The binder covers a surface of an archaeal carbonic anhydrase where a helix rich in charged side chains runs beside largely hydrophobic strands and their connecting loops. It is an antibody Fv, made of the variable domains of a heavy chain (HC) and a light chain (LC).

Target sequence: MINDEIEIHPEAFVHEKAFINGKVKIGKNSSIWPFAVLRGDIEKIEIGEGSNVQDNAVLHTDSGKPTIVGNNVVIGHSAVVHGTVIGDNVLIGINATVLSGSRIGNNCIIGAGAVVNENMEIADNSIAVGVPAMVIKRTDERAIERIKKNAQSYIELSKKYKS

Starting Fv: VH: QVQLVETGGGLVQPGGSLRLSCEASEISLNYYEDTWVRQAPGKGLEWVSLIYTEGITFLSDSLKGRFTVSRDNSKNTMNLEMNSLRAGDTAVYYCARYESIDNELNAVWGQGTTVTVSS VL: AIQLTQSPSSLSASVGDRVTITCQATHDILGEFNWYQQKPGKAPKLLIYDVDKLQTGVPSRFSGSGFGTTFTFTISSLQPEDIATYFCHQDDGSSSIFGPGTKVEIK

Here is the predicted structure of the unmutated complex.
Amino acid sequence: MINDEIEIHPEAFVHEKAFINGKVKIGKNSSIWPFAVLRGDIEKIEIGEGSNVQDNAVLHTDSGKPTIVGNNVVIGHSAVVHGTVIGDNVLIGINATVLSGSRIGNNCIIGAGAVVNENMEIADNSIAVGVPAMVIKRTDERAIERIKKNAQSYIELSKKYKS
Amino acid sequence: QVQLVETGGGLVQPGGSLRLSCEASEISLNYYEDTWVRQAPGKGLEWVSLIYTEGITFLSDSLKGRFTVSRDNSKNTMNLEMNSLRAGDTAVYYCARYESIDNELNAVWGQGTTVTVSS
Amino acid sequence: AIQLTQSPSSLSASVGDRVTITCQATHDILGEFNWYQQKPGKAPKLLIYDVDKLQTGVPSRFSGSGFGTTFTFTISSLQPEDIATYFCHQDDGSSSIFGPGTKVEIK
């Protein structure tokens, strides 16, 4: 039996069809959407403020490698985020995979379908695409604004569901 | 302001090959994304491929195996090699360059080159 | 892969009318989202980038909005020079797709 240590901020939203167990912390204004799976049963999962885990996304961990997600992070539909540390203002594209031991800095975009390999480091202010992910350019104010707008839109949408 | 000029279009029989070139009028020191987009007569826009400054390429899934994109940064050209051409490849082929300048997206398009695949 | 549709496929309106075009995606759009104008015989022209930002030199009667799977393009007061086909567009860094286009005509 897994002993759950789930801490969900009162202003967070967790859809009833999401699955969460183990050591999981979800910050203010963050949202977890239908059929997302967050299993903090090996190492903990922590999600900061204003972040979202979209439909069918999977967050899991490895021994010694918790999953830590910062503030204003968009985790797109069907993404896999596994045993990794992600900074603030990050967009993880639809169907992207972020593997154990990796690190993603602040203000980054991981393209749809991209694979960030195990132990790979993506520096702050990077846009990475492909399999394996390659940094193709630096994020600029346009890209950072897109991340923030997407995160804010999910905060607003989640409030409609909490009615 | 950079200008893009496509060359290499023409009439070709089914099964034939063509090589299109897109020449830029200036060397850019910025990161940019170059694309090929085609438009069949009376139809909409169809993305063909893209290539980044450092040579990373992506092609439309339906065109992989027949088309190849490449770039020579020293000559400031992008090339599209088209093989096993079919009637459905008849189109105007545009090249376009996207780059962020002062947090605004700049998009520059060429005037297009026409490829006609006809028996 | 994401597919885009546009509604309507064509429309006819009078000068001064408000015109609205909707672009629908099969999945949430997290990439760059733009609107293009294309006049007959010409290359496409970028009008709106990043959902709602006007390209420099584009008249203020053009606007865009949207989030998720639904995006809207509006001409607040149609002018004769706005006769064109309008395309929505998404670029996710490794692929790109255009909507099928909406042909706009004057009655």

All structures and binding outcomes here are computational estimates, and none has been measured. Numbering is sequential along each chain and follows no antibody scheme. Binder residues carry HC or LC, and unprefixed residues belong to the target.

At the start, the HC lies over V129, G130 and M134 to K137, and its CDR-H3 reaches D140, E141 and R142. The LC follows the helix from R142 to Y154 and extends to a patch around V74 and I94. Each variant is compared with the parent sequence, the best design up to that point.

## Variant 1: LC position 32

LC E32→Q, in CDR-L1, makes the modelled interaction weaker. The glutamate forms salt bridges with R142 and R146 on the helix, whereas glutamine retains only a hydrogen bond to R142. The two side chains are nearly the same size, so the missing negative charge is the likely cause.

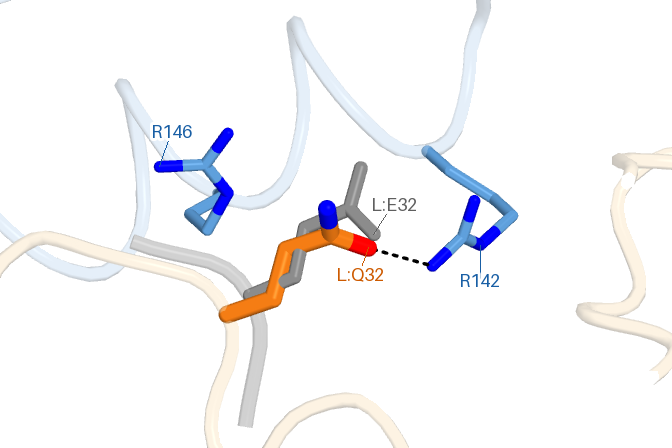
LC E32→Q beside R142 and R146, with the old side chain in gray, the new one in orange and target residues in blue. Here and below, any dashes link polar atoms that lie close in one sampled model; the description keeps to bonds found in a majority of the models.

## Variant 2: LC position 30

With LC L30→D, also in CDR-L1, the modelled interface deteriorates sharply. Leucine nestles against V74, L91 and I94 while its backbone hydrogen-bonds to R146. The aspartate variant cannot be placed reliably on the target. A carboxylate would probably have to shed water in this hydrophobic patch for little in return.

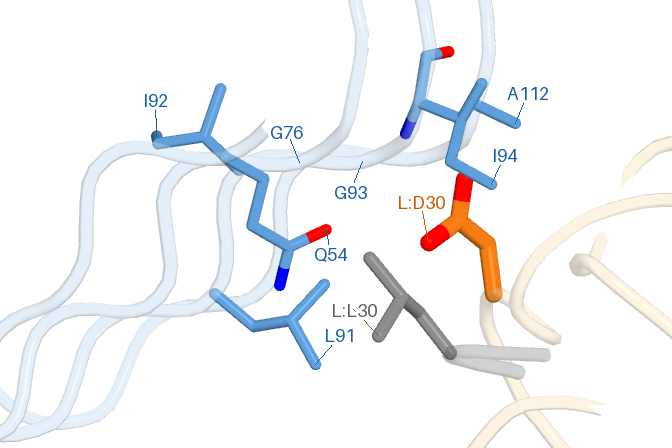
LC L30→D, overlaid on the parent's pose, near Q54, L91, I92, I94 and A112.

## Variant 3: LC position 50

LC D50→N, in CDR-L2, is far inferior by the score. The parent's aspartate pairs with R142, and with asparagine the binding pose becomes uncertain. Since the swap preserves shape while removing charge, that salt bridge appears to matter greatly.

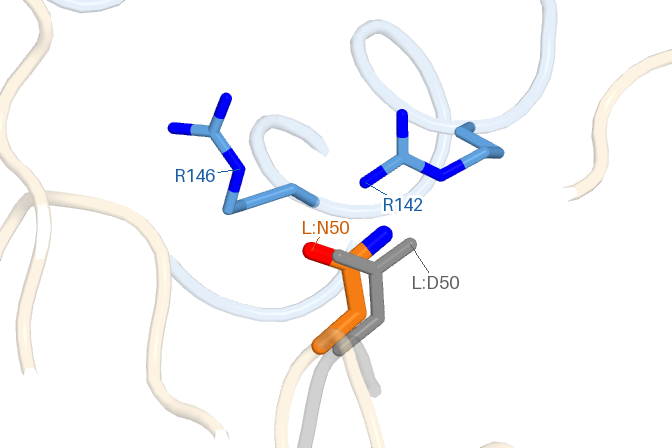
LC D50→N, superimposed on the parent's pose, with R142 and R146.

## Variant 4: HC position 104

HC E104→Q, in CDR-H3, leaves the modelled interaction essentially unchanged. Both side chains only graze R142, although neighbouring HC N103 gains a hydrogen bond to that arginine's backbone. An acid that is merely near R142, without pairing with it, seems to contribute little. The parent sequence stays.

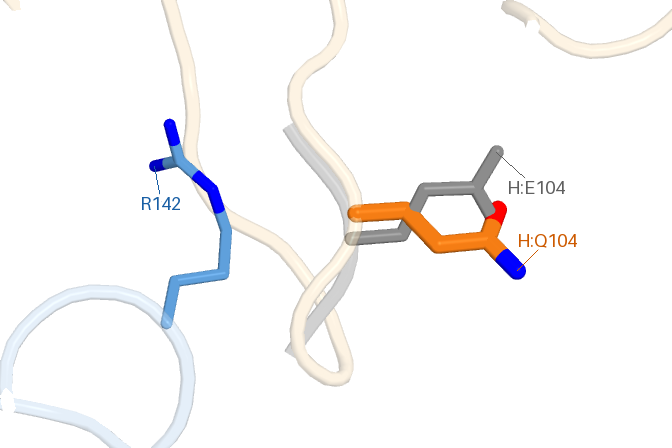
HC E104→Q next to R142.

## Variant 5: HC position 100

The modelled interaction gets much weaker with HC S100→E, in CDR-H3. Serine hydrogen-bonds to both D140 and R142, while the glutamate variant has no dependable pose. A small hydroxyl can serve an acid and a base at once. Glutamate might suit the arginine, but it plausibly crowds the site and repels D140.

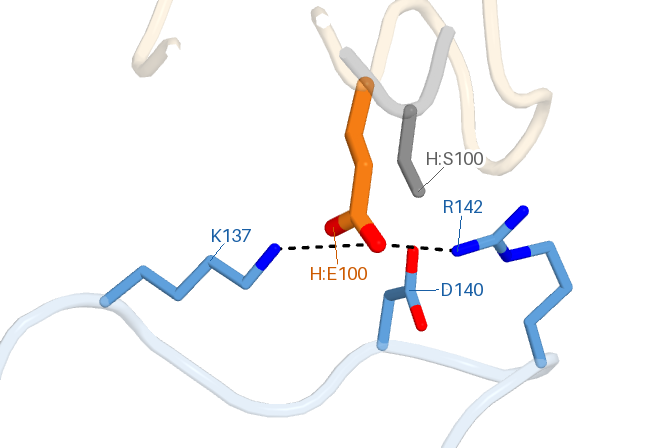
HC S100→E among K137, D140 and R142.

## Variant 6: HC position 31

HC Y31→D, in CDR-H1, improves the modelled interface. Aspartate rests against K137 as tyrosine does, and elsewhere LC S94 comes into contact with V129. A negative charge beside the lysine may help, though no salt bridge appears and the contacts do not settle the reason. This variant becomes the parent sequence.

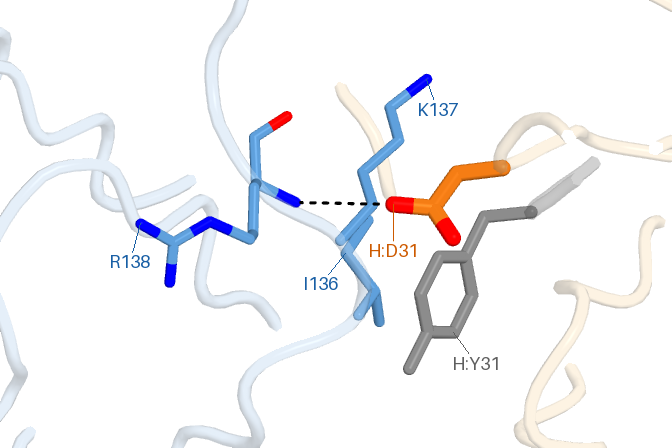
HC Y31→D near I136, K137 and R138.

## Variant 7: HC position 54

After HC E54→K, in CDR-H2, the modelled interaction gets stronger. Glutamate only brushes I136, whereas lysine donates a hydrogen bond to the backbone of V135. A strand's exposed carbonyl can accept such a bond from an amine but not from a carboxylate, which may account for the gain. The parent sequence now carries HC D31 and HC K54.

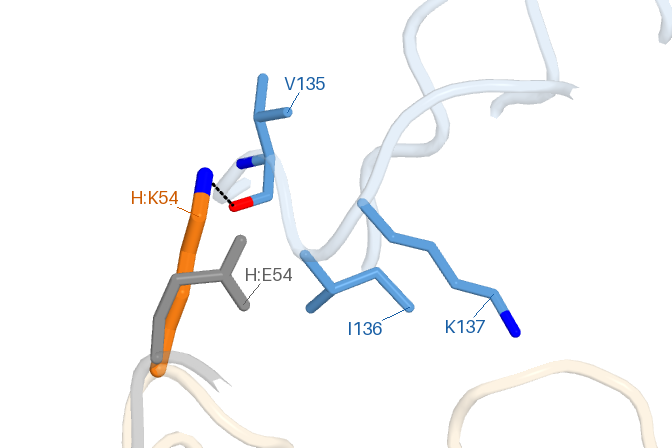
HC E54→K alongside V135, I136 and K137.

## Variant 8: HC position 52

HC Y52→W, in CDR-H2, is about level with the parent by the score. Tyrosine lies against I136, and the larger tryptophan keeps that contact while also reaching K137. Either aromatic ring apparently covers the isoleucine well enough, and the extra surface brings no clear benefit. Tyrosine is retained.

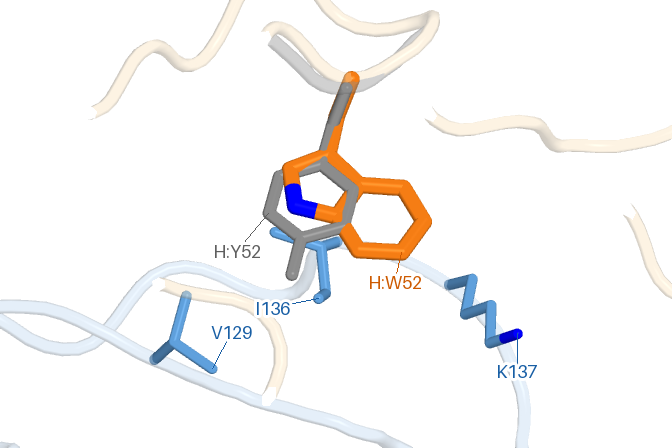
HC Y52→W with V129, I136 and K137.

## Variant 9: HC position 31

The modelled interface holds steady with HC D31→E. The longer acid still leans on K137 and adds a hydrogen bond to the backbone of R138. The tie fits the idea that charge matters more than reach at this position, and it shows that an added hydrogen bond need not pay off. Aspartate remains in the parent sequence.

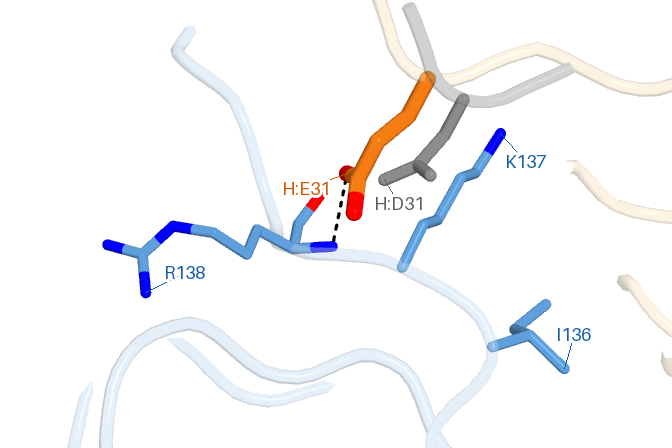
HC D31→E beside I136, K137 and R138.

## Variant 10: HC position 105

HC L105→I, in CDR-H3, makes the modelled interaction much weaker. Both residues sit against R142, so the contacts do not explain the drop. Isoleucine branches closer to the backbone than leucine does, which could alter the loop's shape or its fit against the arginine.

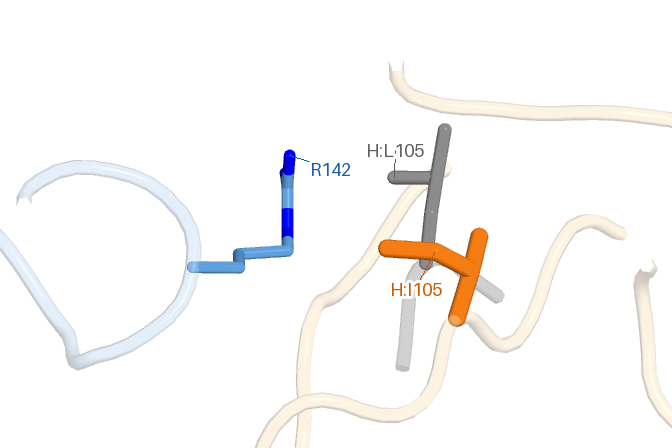
HC L105→I against R142.

## Variant 11: LC position 49

The modelled interface deteriorates markedly with LC Y49→L, a framework swap just before CDR-L2. Tyrosine has only a glancing contact with R142, and leucine presses against it more fully. New salt bridges join HC E33 to K137 and LC D50 to R146. However, HC L105 loses its contact with R142, HC D31 with K137, and HC I56 with I136. These scattered changes suggest that the tyrosine helps position the surrounding loops.

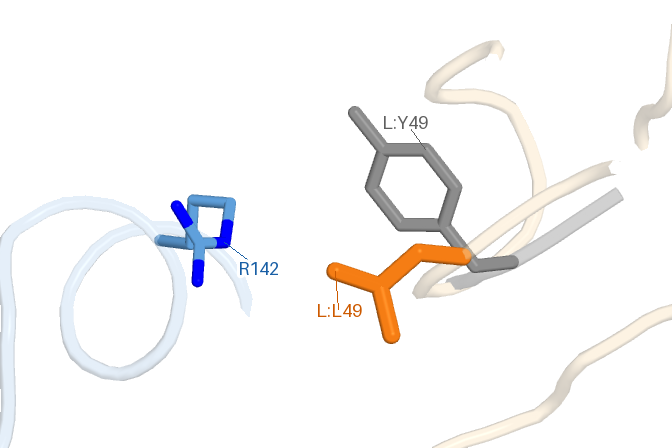
LC Y49→L next to R142.

## Variant 12: LC position 50

LC D50→E is inferior by the score. Glutamate keeps the salt bridge to R142, and it also pairs with and lies against R146. Elsewhere, HC E33 pairs with K137 and LC Y49 settles onto R142, but HC S100 loses its hydrogen bond to R142 and LC K53 comes close to the similarly charged K149. Keeping the charge costs less than asparagine does, yet the extra length seems to disturb neighbouring interactions.

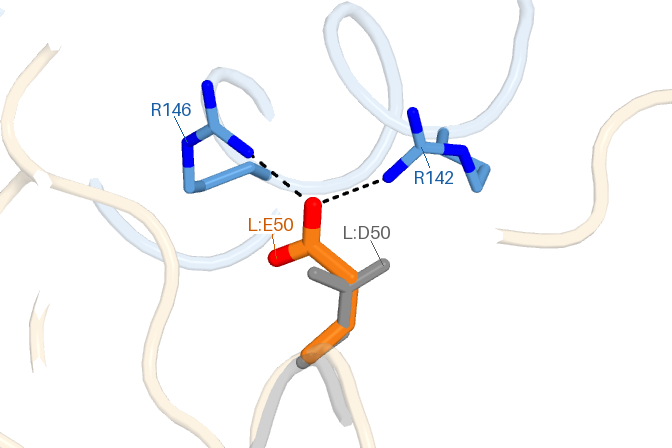
LC D50→E with R142 and R146.

## Variant 13: HC position 105

With HC L105→S, the modelled interaction gets far weaker. The parent's leucine lies along R142, whereas the serine variant yields no trustworthy pose. Arginine offers a hydrocarbon stem as well as a charged tip, and serine is probably too small and polar to cover it.

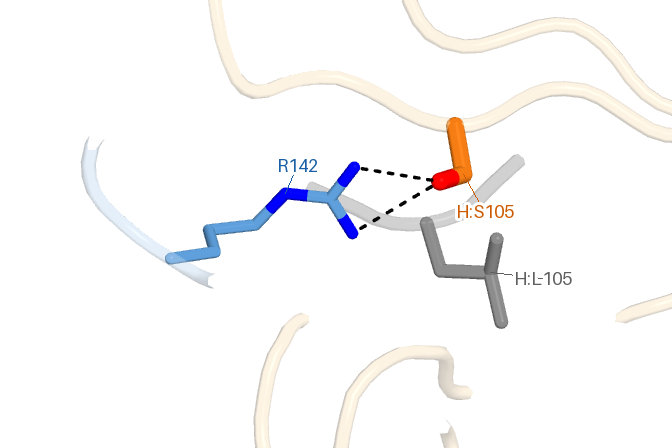
HC L105→S near R142.

## Variant 14: LC position 50

LC D50→S causes the modelled interface to deteriorate severely. The salt bridge to R142 gives way to a marginal contact. LC Y49 moves against R142, and LC F67 loses touch with N150. Both neutral replacements fare much worse than aspartate while glutamate loses less, which points to a need for charge first and the shorter side chain second.

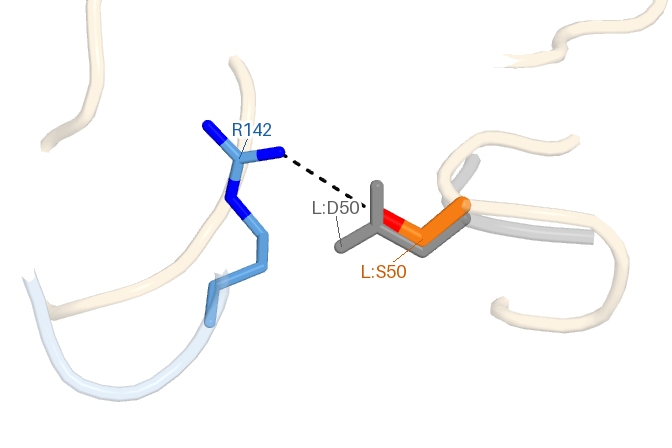
LC D50→S beside R142.

## Variant 15: HC position 105

By the score, HC L105→E is greatly inferior. Glutamate lies against R142 as leucine does and adds a salt bridge to it. Meanwhile, LC E32 loses its own salt bridge to R142, the backbone of LC L30 loses its hydrogen bond to R146, and LC D50 picks up R146. The new acid appears to compete for an arginine that already has partners. Taken with isoleucine and serine, this suggests that the site favors leucine's particular nonpolar shape.

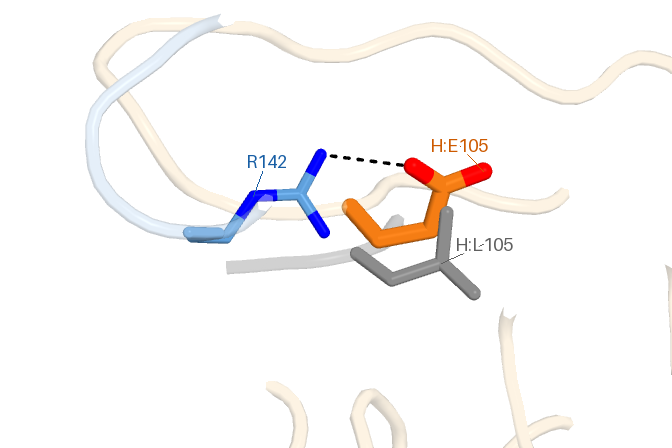
HC L105→E against R142.

## Variant 16: LC position 49

The modelled interaction gets much weaker with LC Y49→D. Aspartate turns tyrosine's light contact with R142 into a salt bridge, and LC D50 gains one with R146. Yet R142 loses its bonds to HC S100 and LC E32, R146 loses the backbone of LC L30, and LC K53 draws near K149. Another acid again seems to displace existing partners. Because neutral leucine also fares badly here, losing the tyrosine ring is probably part of the cost.

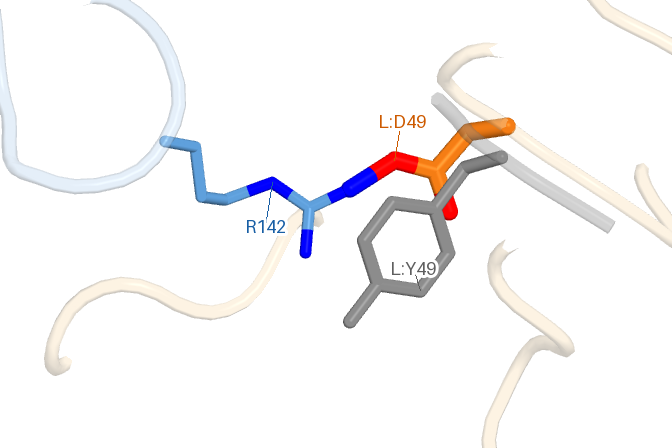
LC Y49→D next to R142.

## Variant 17: HC position 57

HC T57→S, in CDR-H2, is superior by the score. Neither side chain makes a lasting contact with the target. Nearby, HC Y52 and HC I56 both gain contact with V129. In the other chain, LC E32 comes to lie against R146, while LC D28 loses its hydrogen bond to H77 and LC F67 leaves N150. The effect is presumably indirect: removing threonine's methyl group may let CDR-H2 settle onto the hydrophobic surface. The swap is carried forward.

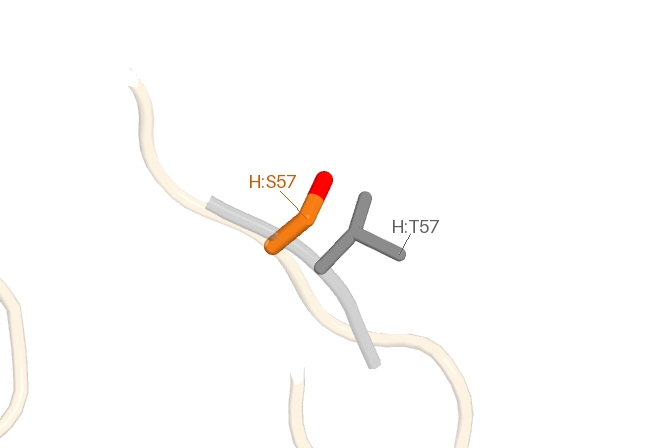
HC T57→S, with no target residue close enough to be drawn.

## The resulting design

The best design combines HC Y31→D, HC E54→K and HC T57→S with an unchanged LC. Its modelled interaction is far stronger than that of the starting Fv, and its interface is predicted with confidence.

Final Fv: VH: QVQLVETGGGLVQPGGSLRLSCEASEISLNDYEDTWVRQAPGKGLEWVSLIYTKGISFLSDSLKGRFTVSRDNSKNTMNLEMNSLRAGDTAVYYCARYESIDNELNAVWGQGTTVTVSS VL: AIQLTQSPSSLSASVGDRVTITCQATHDILGEFNWYQQKPGKAPKLLIYDVDKLQTGVPSRFSGSGFGTTFTFTISSLQPEDIATYFCHQDDGSSSIFGPGTKVEIK

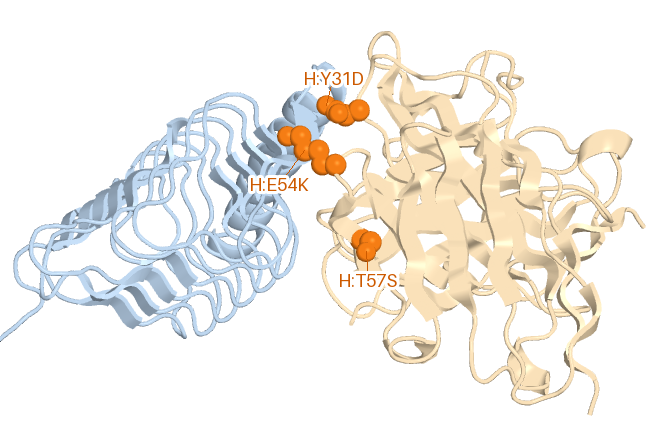
The whole final complex, with the target in pale blue, the binder in pale orange and the side chains that differ from the start as orange spheres.

## What the target wants

The predictions favor a precise arrangement around R142 and R146. It takes a short acid at LC 50, glutamate at LC 32, a small hydroxyl at HC 100 and leucine at HC 105, with tyrosine at LC 49 apparently supporting them. Beside the helix, the patch around V74 and I94 favors a hydrophobic side chain such as LC L30.

Along V129 and M134 to K137, the modelled interface benefits from an acid at HC 31, a lysine at HC 54 that reaches the target's backbone, and serine at HC 57. Either tyrosine or tryptophan serves at HC 52. HC I56 and HC F58 add hydrophobic cover, and LC D52, LC K53 and LC F67 meet the helix at K149, E145 and Y154, respectively, though no swap tests these five residues.

The predictions argue against neutralizing the acids that pair with the arginines, putting charge into the hydrophobic patch, or crowding more acids around R142. Even conservative swaps at LC 50 and HC 105 are costly. On this surface, the predicted gains come from the CDR-H1 and CDR-H2 side, with the partners of R142 left in place.